Ranked variants of a minibinder against an SCP2 domain-containing protein

The target was an SCP2 domain-containing protein from Bacillaceae.

Target sequence: MIEAVKTFLVKIKEQGHVLPLIHQADVQINLRCEEQTIQLMIKNGTIMSLQNSEAQPTKYEITGTPAAMKKLLEGTEWLRVLEQQRQLKVTAPLRTTLLLESLFFLTKAQNHPLAKII

Starting binder sequence: MRVFRIEYPEDAKTYAYQGEKDGIDYLYIYDKETSELLEEIETLDDYFEFYEKNGNWYIELYDYNSKVYRTIQIN

This is the structural model for those sequences.
Amino acid sequence: MIEAVKTFLVKIKEQGHVLPLIHQADVQINLRCEEQTIQLMIKNGTIMSLQNSEAQPTKYEITGTPAAMKKLLEGTEWLRVLEQQRQLKVTAPLRTTLLLESLFFLTKAQNHPLAKII
Amino acid sequence: MRVFRIEYPEDAKTYAYQGEKDGIDYLYIYDKETSELLEEIETLDDYFEFYEKNGNWYIELYDYNSKVYRTIQIN
Repeated sequence: MIEAVKTFLVKIKEQGHVLPLIHQADVQINLRCEEQTIQLMIKNGTIMSLQNSEAQPTKYEITGTPAAMKKLLEGTEWLRVLEQQRQLKVTAPLRTTLLLESLFFLTKAQNHPLAKII
Repeated sequence: MRVFRIEYPEDAKTYAYQGEKDGIDYLYIYDKETSELLEEIETLDDYFEFYEKNGNWYIELYDYNSKVYRTIQIN
């Protein structure tokens, strides 16, 4: 899971449409897969991952299988589709879930971010 | 405005943001090539989705019961 998260963070920072999503966001969510937990933090217009003692307390989480977490982090399937299929469980408010769904899906190559000098 | 959803479908000629400003939700529809704002639509406090059918693109707006209450043809 940690390598998939690192790859996701590299890719998402290259997407021009990411900035509107994260600019005013203040989100902390735990990604749990088997015995591994990695926290995503979106704050002050940045996104980062935290592990172990660096993680902040939060009640929000996404729990799932390694395969489902890989699909989520690679943007090959919508977060809410994975949840409907019970491959993931999401504990978060609707607006937070929608924001995260957009964020995870923007990493897929099919999107055309504003990567040019606009 | 606080954006909480973006859709940027590969084959559509538009993309859209949904956000909140002063307690009211709006959908903003943009031209992909020009980034020009084409439409600004007040939405219910729920979500939107693009879909494609027979080569045409549409946006569906959903209410609190996950039912479509408005469909907008993009092309």

All structures and binding outcomes below were computed, and none was measured in an experiment.

1. The first candidate carried the swap Y17I in the binder's second strand, where the tyrosine had hydrogen-bonded to target H17 and rested against target H17 and P20. The interface was predicted to be less stable, and the starting design remained the baseline. The variant could not be placed reliably, but isoleucine lacks both the ring and the hydroxyl, which probably mattered beside a histidine and a proline.

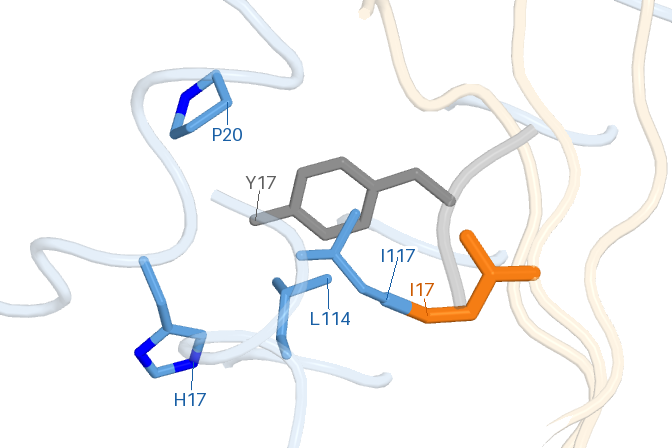
Y17I is shown with the old side chain in gray, the new one in orange, and target H17, P20, L114 and I117 in blue. Dashes in these pictures mark polar contacts in a single prediction; the description keeps to bonds found in a majority of the models.

2. Y8Q replaced a binder loop tyrosine that had leaned on target H112. Following the swap, predicted binding was greatly reduced. No dependable bound arrangement emerged. A flexible amide may have been a poor substitute for a broad aromatic face against histidine.

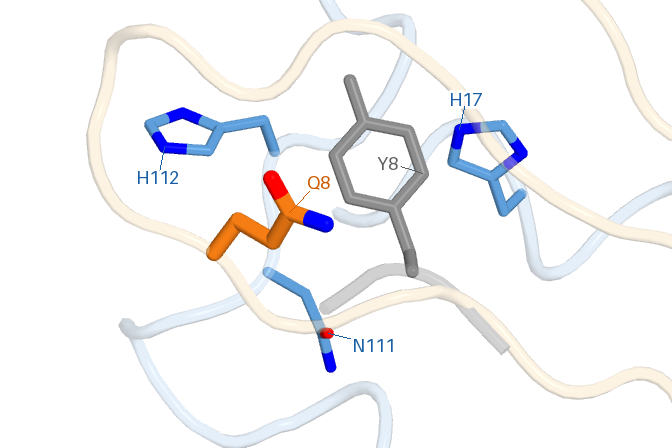
Y8Q is overlaid on the baseline pose near target H17, N111 and H112.

3. Y17E put a carboxylate in place of the binder ring that met target H17 and P20. In the predictions, this candidate fell far short of the baseline. Its contacts were uncertain, though a charged group would plausibly be costly to strip of water against the nonpolar proline.

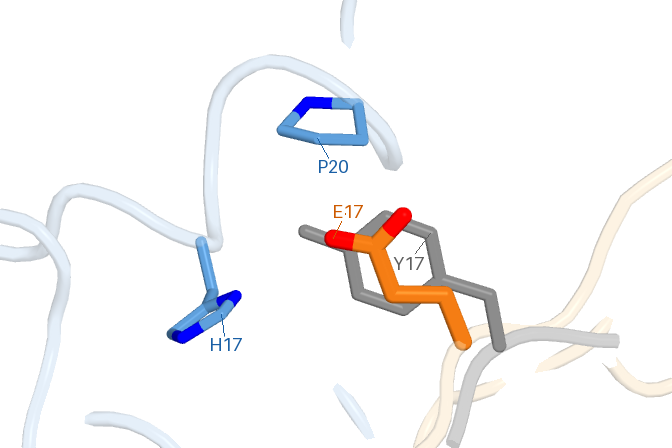
Y17E is overlaid on the baseline pose beside target H17 and P20.

4. Q18N and Y47W came together. Binder Q18, in the second strand, had no lasting target contact, while Y47, in the fifth, lay against target R80 and L98. The predicted outcome was a large loss of affinity. The complex was not modelled with confidence. Tryptophan may have been too bulky, but the two effects could not be separated.

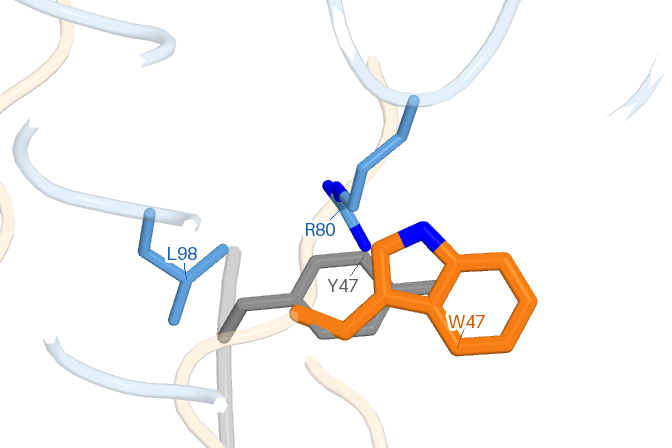
Y47W is superimposed on the baseline pose with target R80 and L98.

5. E7Q was paired with D46Y. Binder E7, in the first strand, had grazed target W78, and loop residue D46 had only brushed target L94 and R95. The binder was now expected to bind more readily, and both swaps entered the baseline. Its Q7 made no persistent contact, whereas Y46 settled against target L94. Either this nonpolar contact or the removal of negative charge could have helped; neither swap was tested alone.

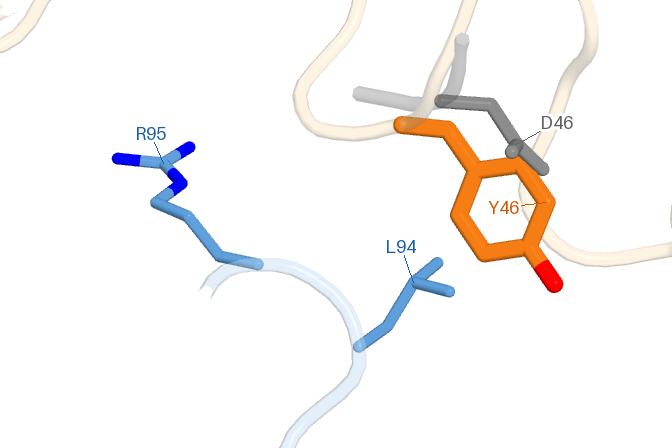
D46Y is shown beside target L94 and R95.

6. Y8F removed the hydroxyl from binder Y8, which in this baseline hydrogen-bonded to target H112 and touched target H112 and L114. The modelled interface was about as stable as before, and the swap was not kept. The phenylalanine lay against target H17 instead. Set beside Y8Q, this suggested that the ring mattered more than the hydrogen bond.

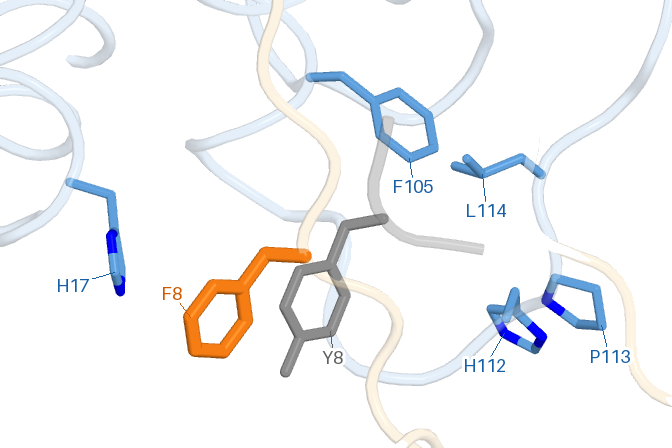
Y8F is shown among target H17, F105, H112, P113 and L114.

7. Y47S shortened a binder side chain that was then resting on target L98. Computed binding was reduced, so the tyrosine stayed. Serine still reached target L98, and binder E10 gained packing and a hydrogen bond with target H112. These contacts apparently did not make up for the lost ring surface.

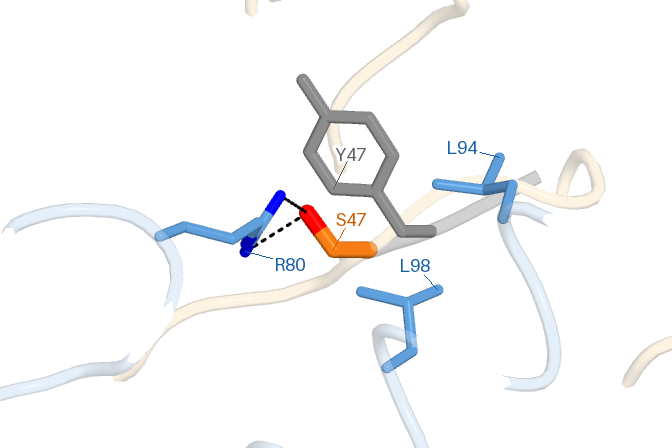
Y47S is shown with target R80, L94 and L98.

8. Y15D altered a second-strand binder tyrosine that had no consistent target contact in this baseline. The candidate was predicted to underperform the baseline by a wide margin. It had no reliable pose, and direct contacts did not explain the result. Aspartate is poorly suited to strands and may have unsettled the binder's sheet.

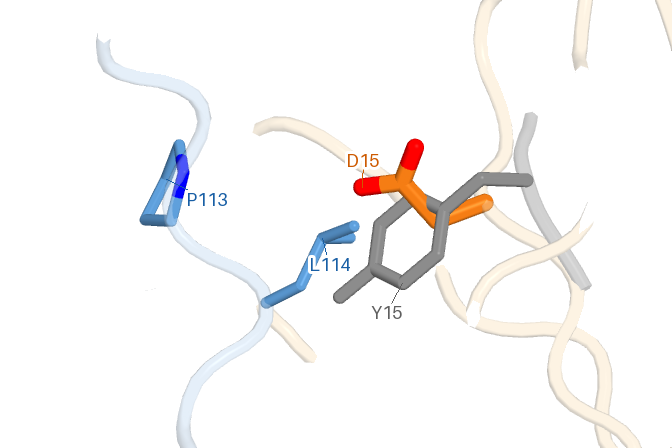
Y15D is overlaid on the baseline pose near target P113 and L114.

9. Y46G removed the binder loop side chain that lay on target L94. The prediction was a gain of affinity, and the glycine was carried forward. It only skimmed target L98, but the binder shifted and its V3 gained contact with target L21. The tyrosine's packing thus seemed dispensable. Glycine, with more backbone freedom than aspartate or tyrosine, may have let the binder seat itself better.

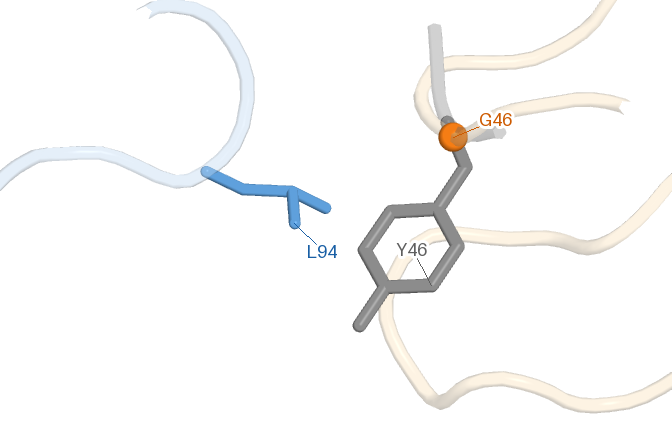
Y46G is shown next to target L94.

10. Y8P replaced the binder loop ring, which now rested on target H17. The variant was expected to bind far less readily and was dropped. Its placement was uncertain. Like glutamine, proline removed the aromatic face, and it may also have strained the loop.

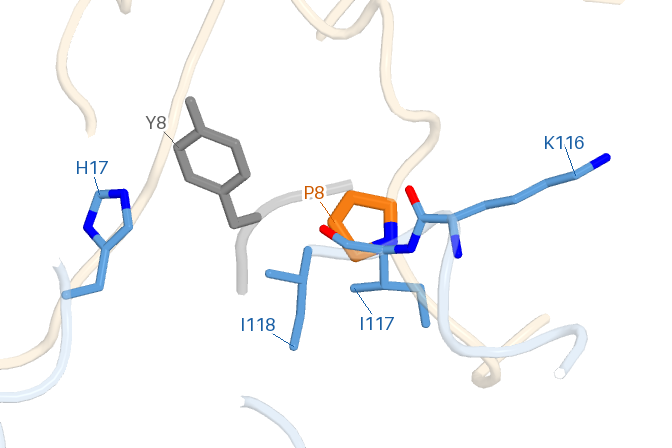
Y8P is superimposed on the baseline pose with target H17, K116, I117 and I118.

11. V3A trimmed a first-strand binder valine that touched target P20 and L21. The interface was predicted to be more stable, and this candidate became the baseline. Alanine kept both contacts and added a backbone-to-backbone hydrogen bond with target P20. Binder M1 gained a backbone hydrogen bond to target H23, and binder I6 exchanged packing against target L21 for S102 and L106. The smaller side chain probably let the strand draw closer.

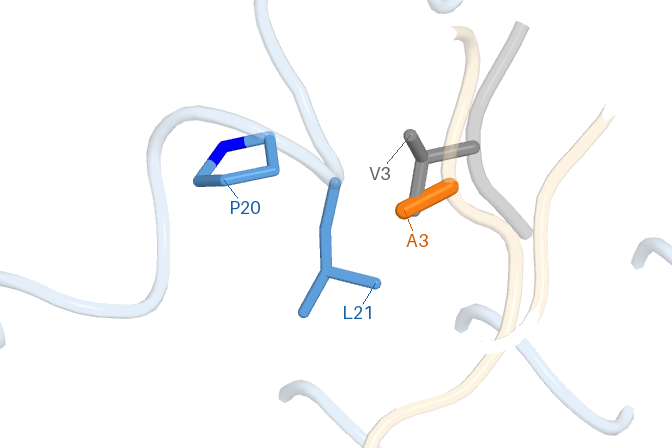
V3A is shown beside target P20 and L21.

12. Y17I was applied to the new baseline, where binder Y17 hydrogen-bonded to the backbone of target H17 and covered target H17 and P20. Following the swap, modelled binding was sharply reduced, and the baseline stood. Isoleucine scarcely reached target P20. Binder M1 lost its bond to target H23, and binder I6 moved from target S102 and L106 back to L21. The tyrosine therefore seemed to help hold the first strand in position as well.

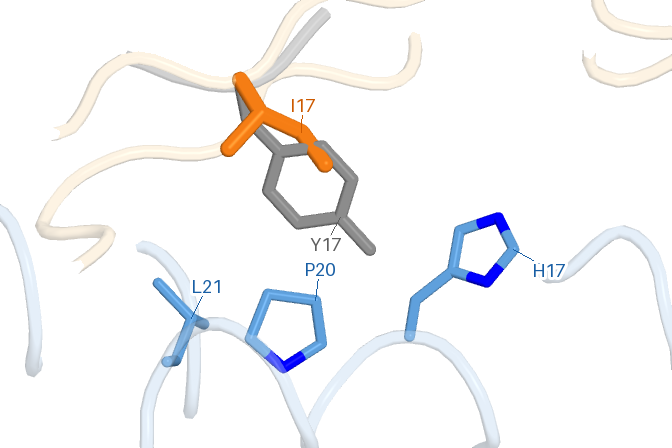
Y17I is shown with target H17, P20 and L21.

13. F4I changed a first-strand binder residue that lay against target R95 and L98 and shared a backbone hydrogen bond with target L99. In predicted binding, the candidate trailed the baseline by a long way. No trustworthy pose was obtained. Isoleucine is also hydrophobic, so the site likely called for the reach or flat shape of the phenyl ring.

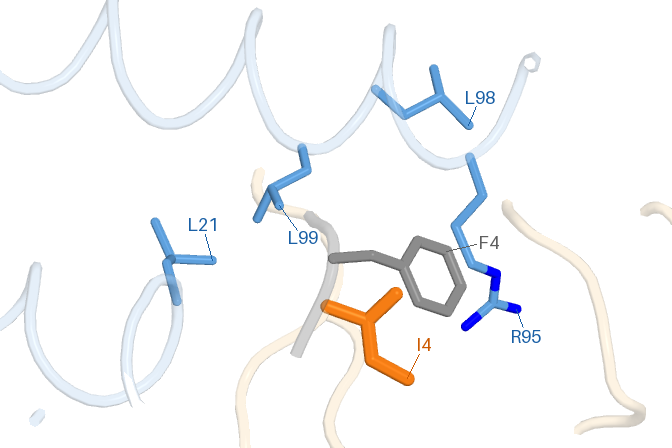
F4I is shown among target L21, R95, L98 and L99.

14. F4L and Y47M replaced two binder rings that both met target L98. The first had also contacted target R95 and L99, and the second target R80. The computed outcome was a large loss of affinity, and neither swap was kept. The new contacts could not be established. Aliphatic chains may have covered this patch less well, consistent with F4I, although each swap's share remained unknown.

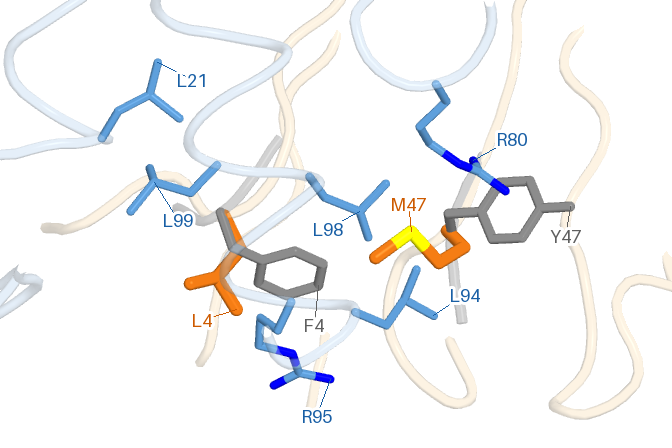
F4L and Y47M are overlaid on the baseline pose with target L21, R80, L94, R95, L98 and L99.

15. R2T exchanged a first-strand binder arginine that leaned on target Q24. The binder was expected to bind about as before, and the arginine was retained. Threonine hydrogen-bonded to target H23 and Q24, while binder A3 lost contact with target L21. The changes may have cancelled, or the new bonds may simply have replaced bonds to water.

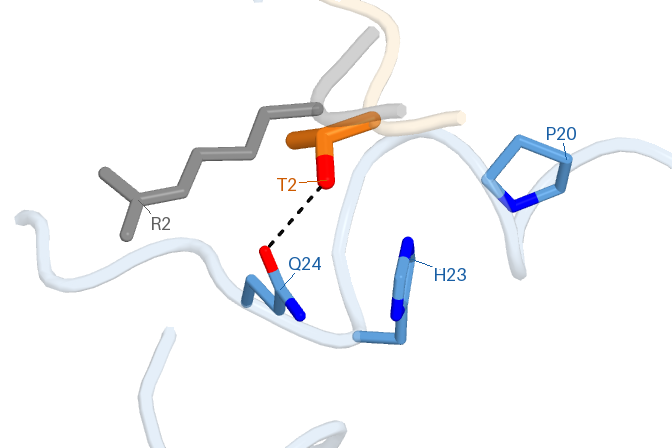
R2T is shown near target P20, H23 and Q24.

16. F4H was combined with Y17I. Binder F4 had engaged target R95, L98 and L99, and binder Y17 had engaged target H17 and P20. The predicted interface was far less stable, leaving the baseline unchanged. Histidine preserved the phenylalanine's contacts, but isoleucine made no lasting ones. Binder M1 lost its bond to target H23, and binder I6 lost target L106. Since Y17I alone had already been very costly, the effect of histidine could not be judged.

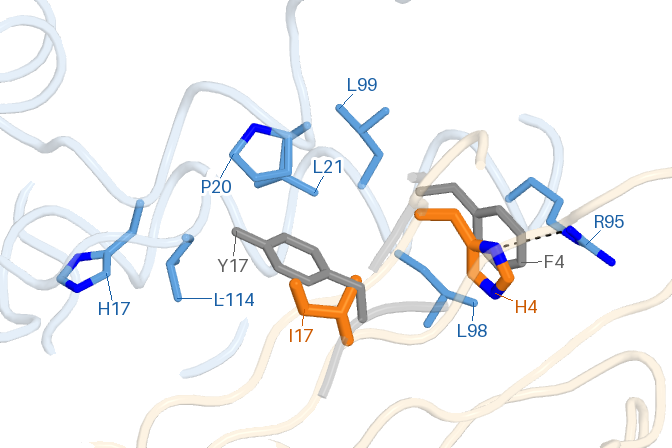
F4H and Y17I are shown with target H17, P20, L21, R95, L98, L99 and L114.

17. A3I enlarged the binder alanine that touched target P20 and L21 and bonded to the backbone of P20. Following the swap, predicted binding was reduced, and alanine stayed. Isoleucine kept only the packing against target P20. Binder M1 lost its bond to target H23, and binder I6 returned from target S102 and L106 to L21. As with valine, a branched side chain appeared to hold the strand away.

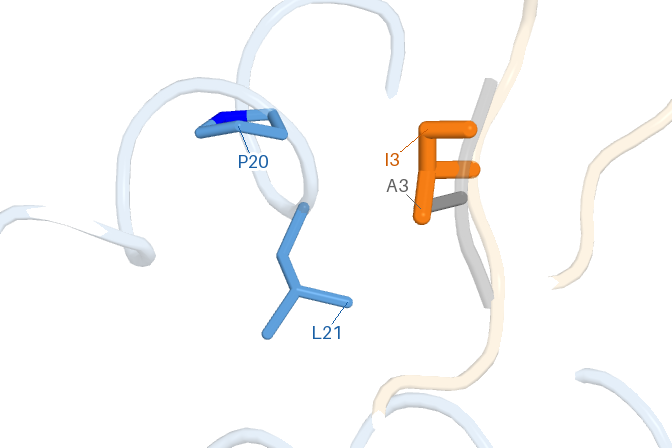
A3I is shown beside target P20 and L21.

The best design overall was candidate 11, which carried V3A, E7Q and D46G relative to the start and was predicted to bind far better than it.

Final binder sequence: MRAFRIQYPEDAKTYAYQGEKDGIDYLYIYDKETSELLEEIETLDGYFEFYEKNGNWYIELYDYNSKVYRTIQIN

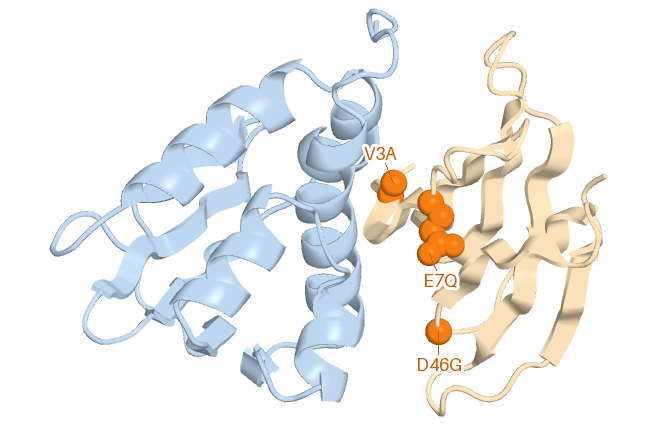
The whole final complex is shown with the target in pale blue, the binder in pale orange, and side chains that differ from the start as orange spheres.

The predictions favored a binder whose first strand lay close enough to form backbone hydrogen bonds, from A3, F4 and I6 to target P20, L99 and S102 respectively. At binder position 3, alanine was preferred to valine or isoleucine. At position 46, glycine did better than tyrosine despite making less contact, while position 2 accepted either arginine or threonine.

Aromatic rings were favored on two patches of the target. Around target H17, P20 and H112, the binder did best with tyrosine at 17, tyrosine or phenylalanine at 8, and tyrosine at 15, which touched target H17 in the final model. Around target R80, R95 and L98, it did best with F4 and Y47. Salt bridges joined binder D25 and D45 to target R95, binder E49 to target R80, and binder R5 to target E101, although none was varied. The predictions argued against bulk at binder position 3 and against trading the interface rings for aliphatic, small polar or acidic side chains, or for proline.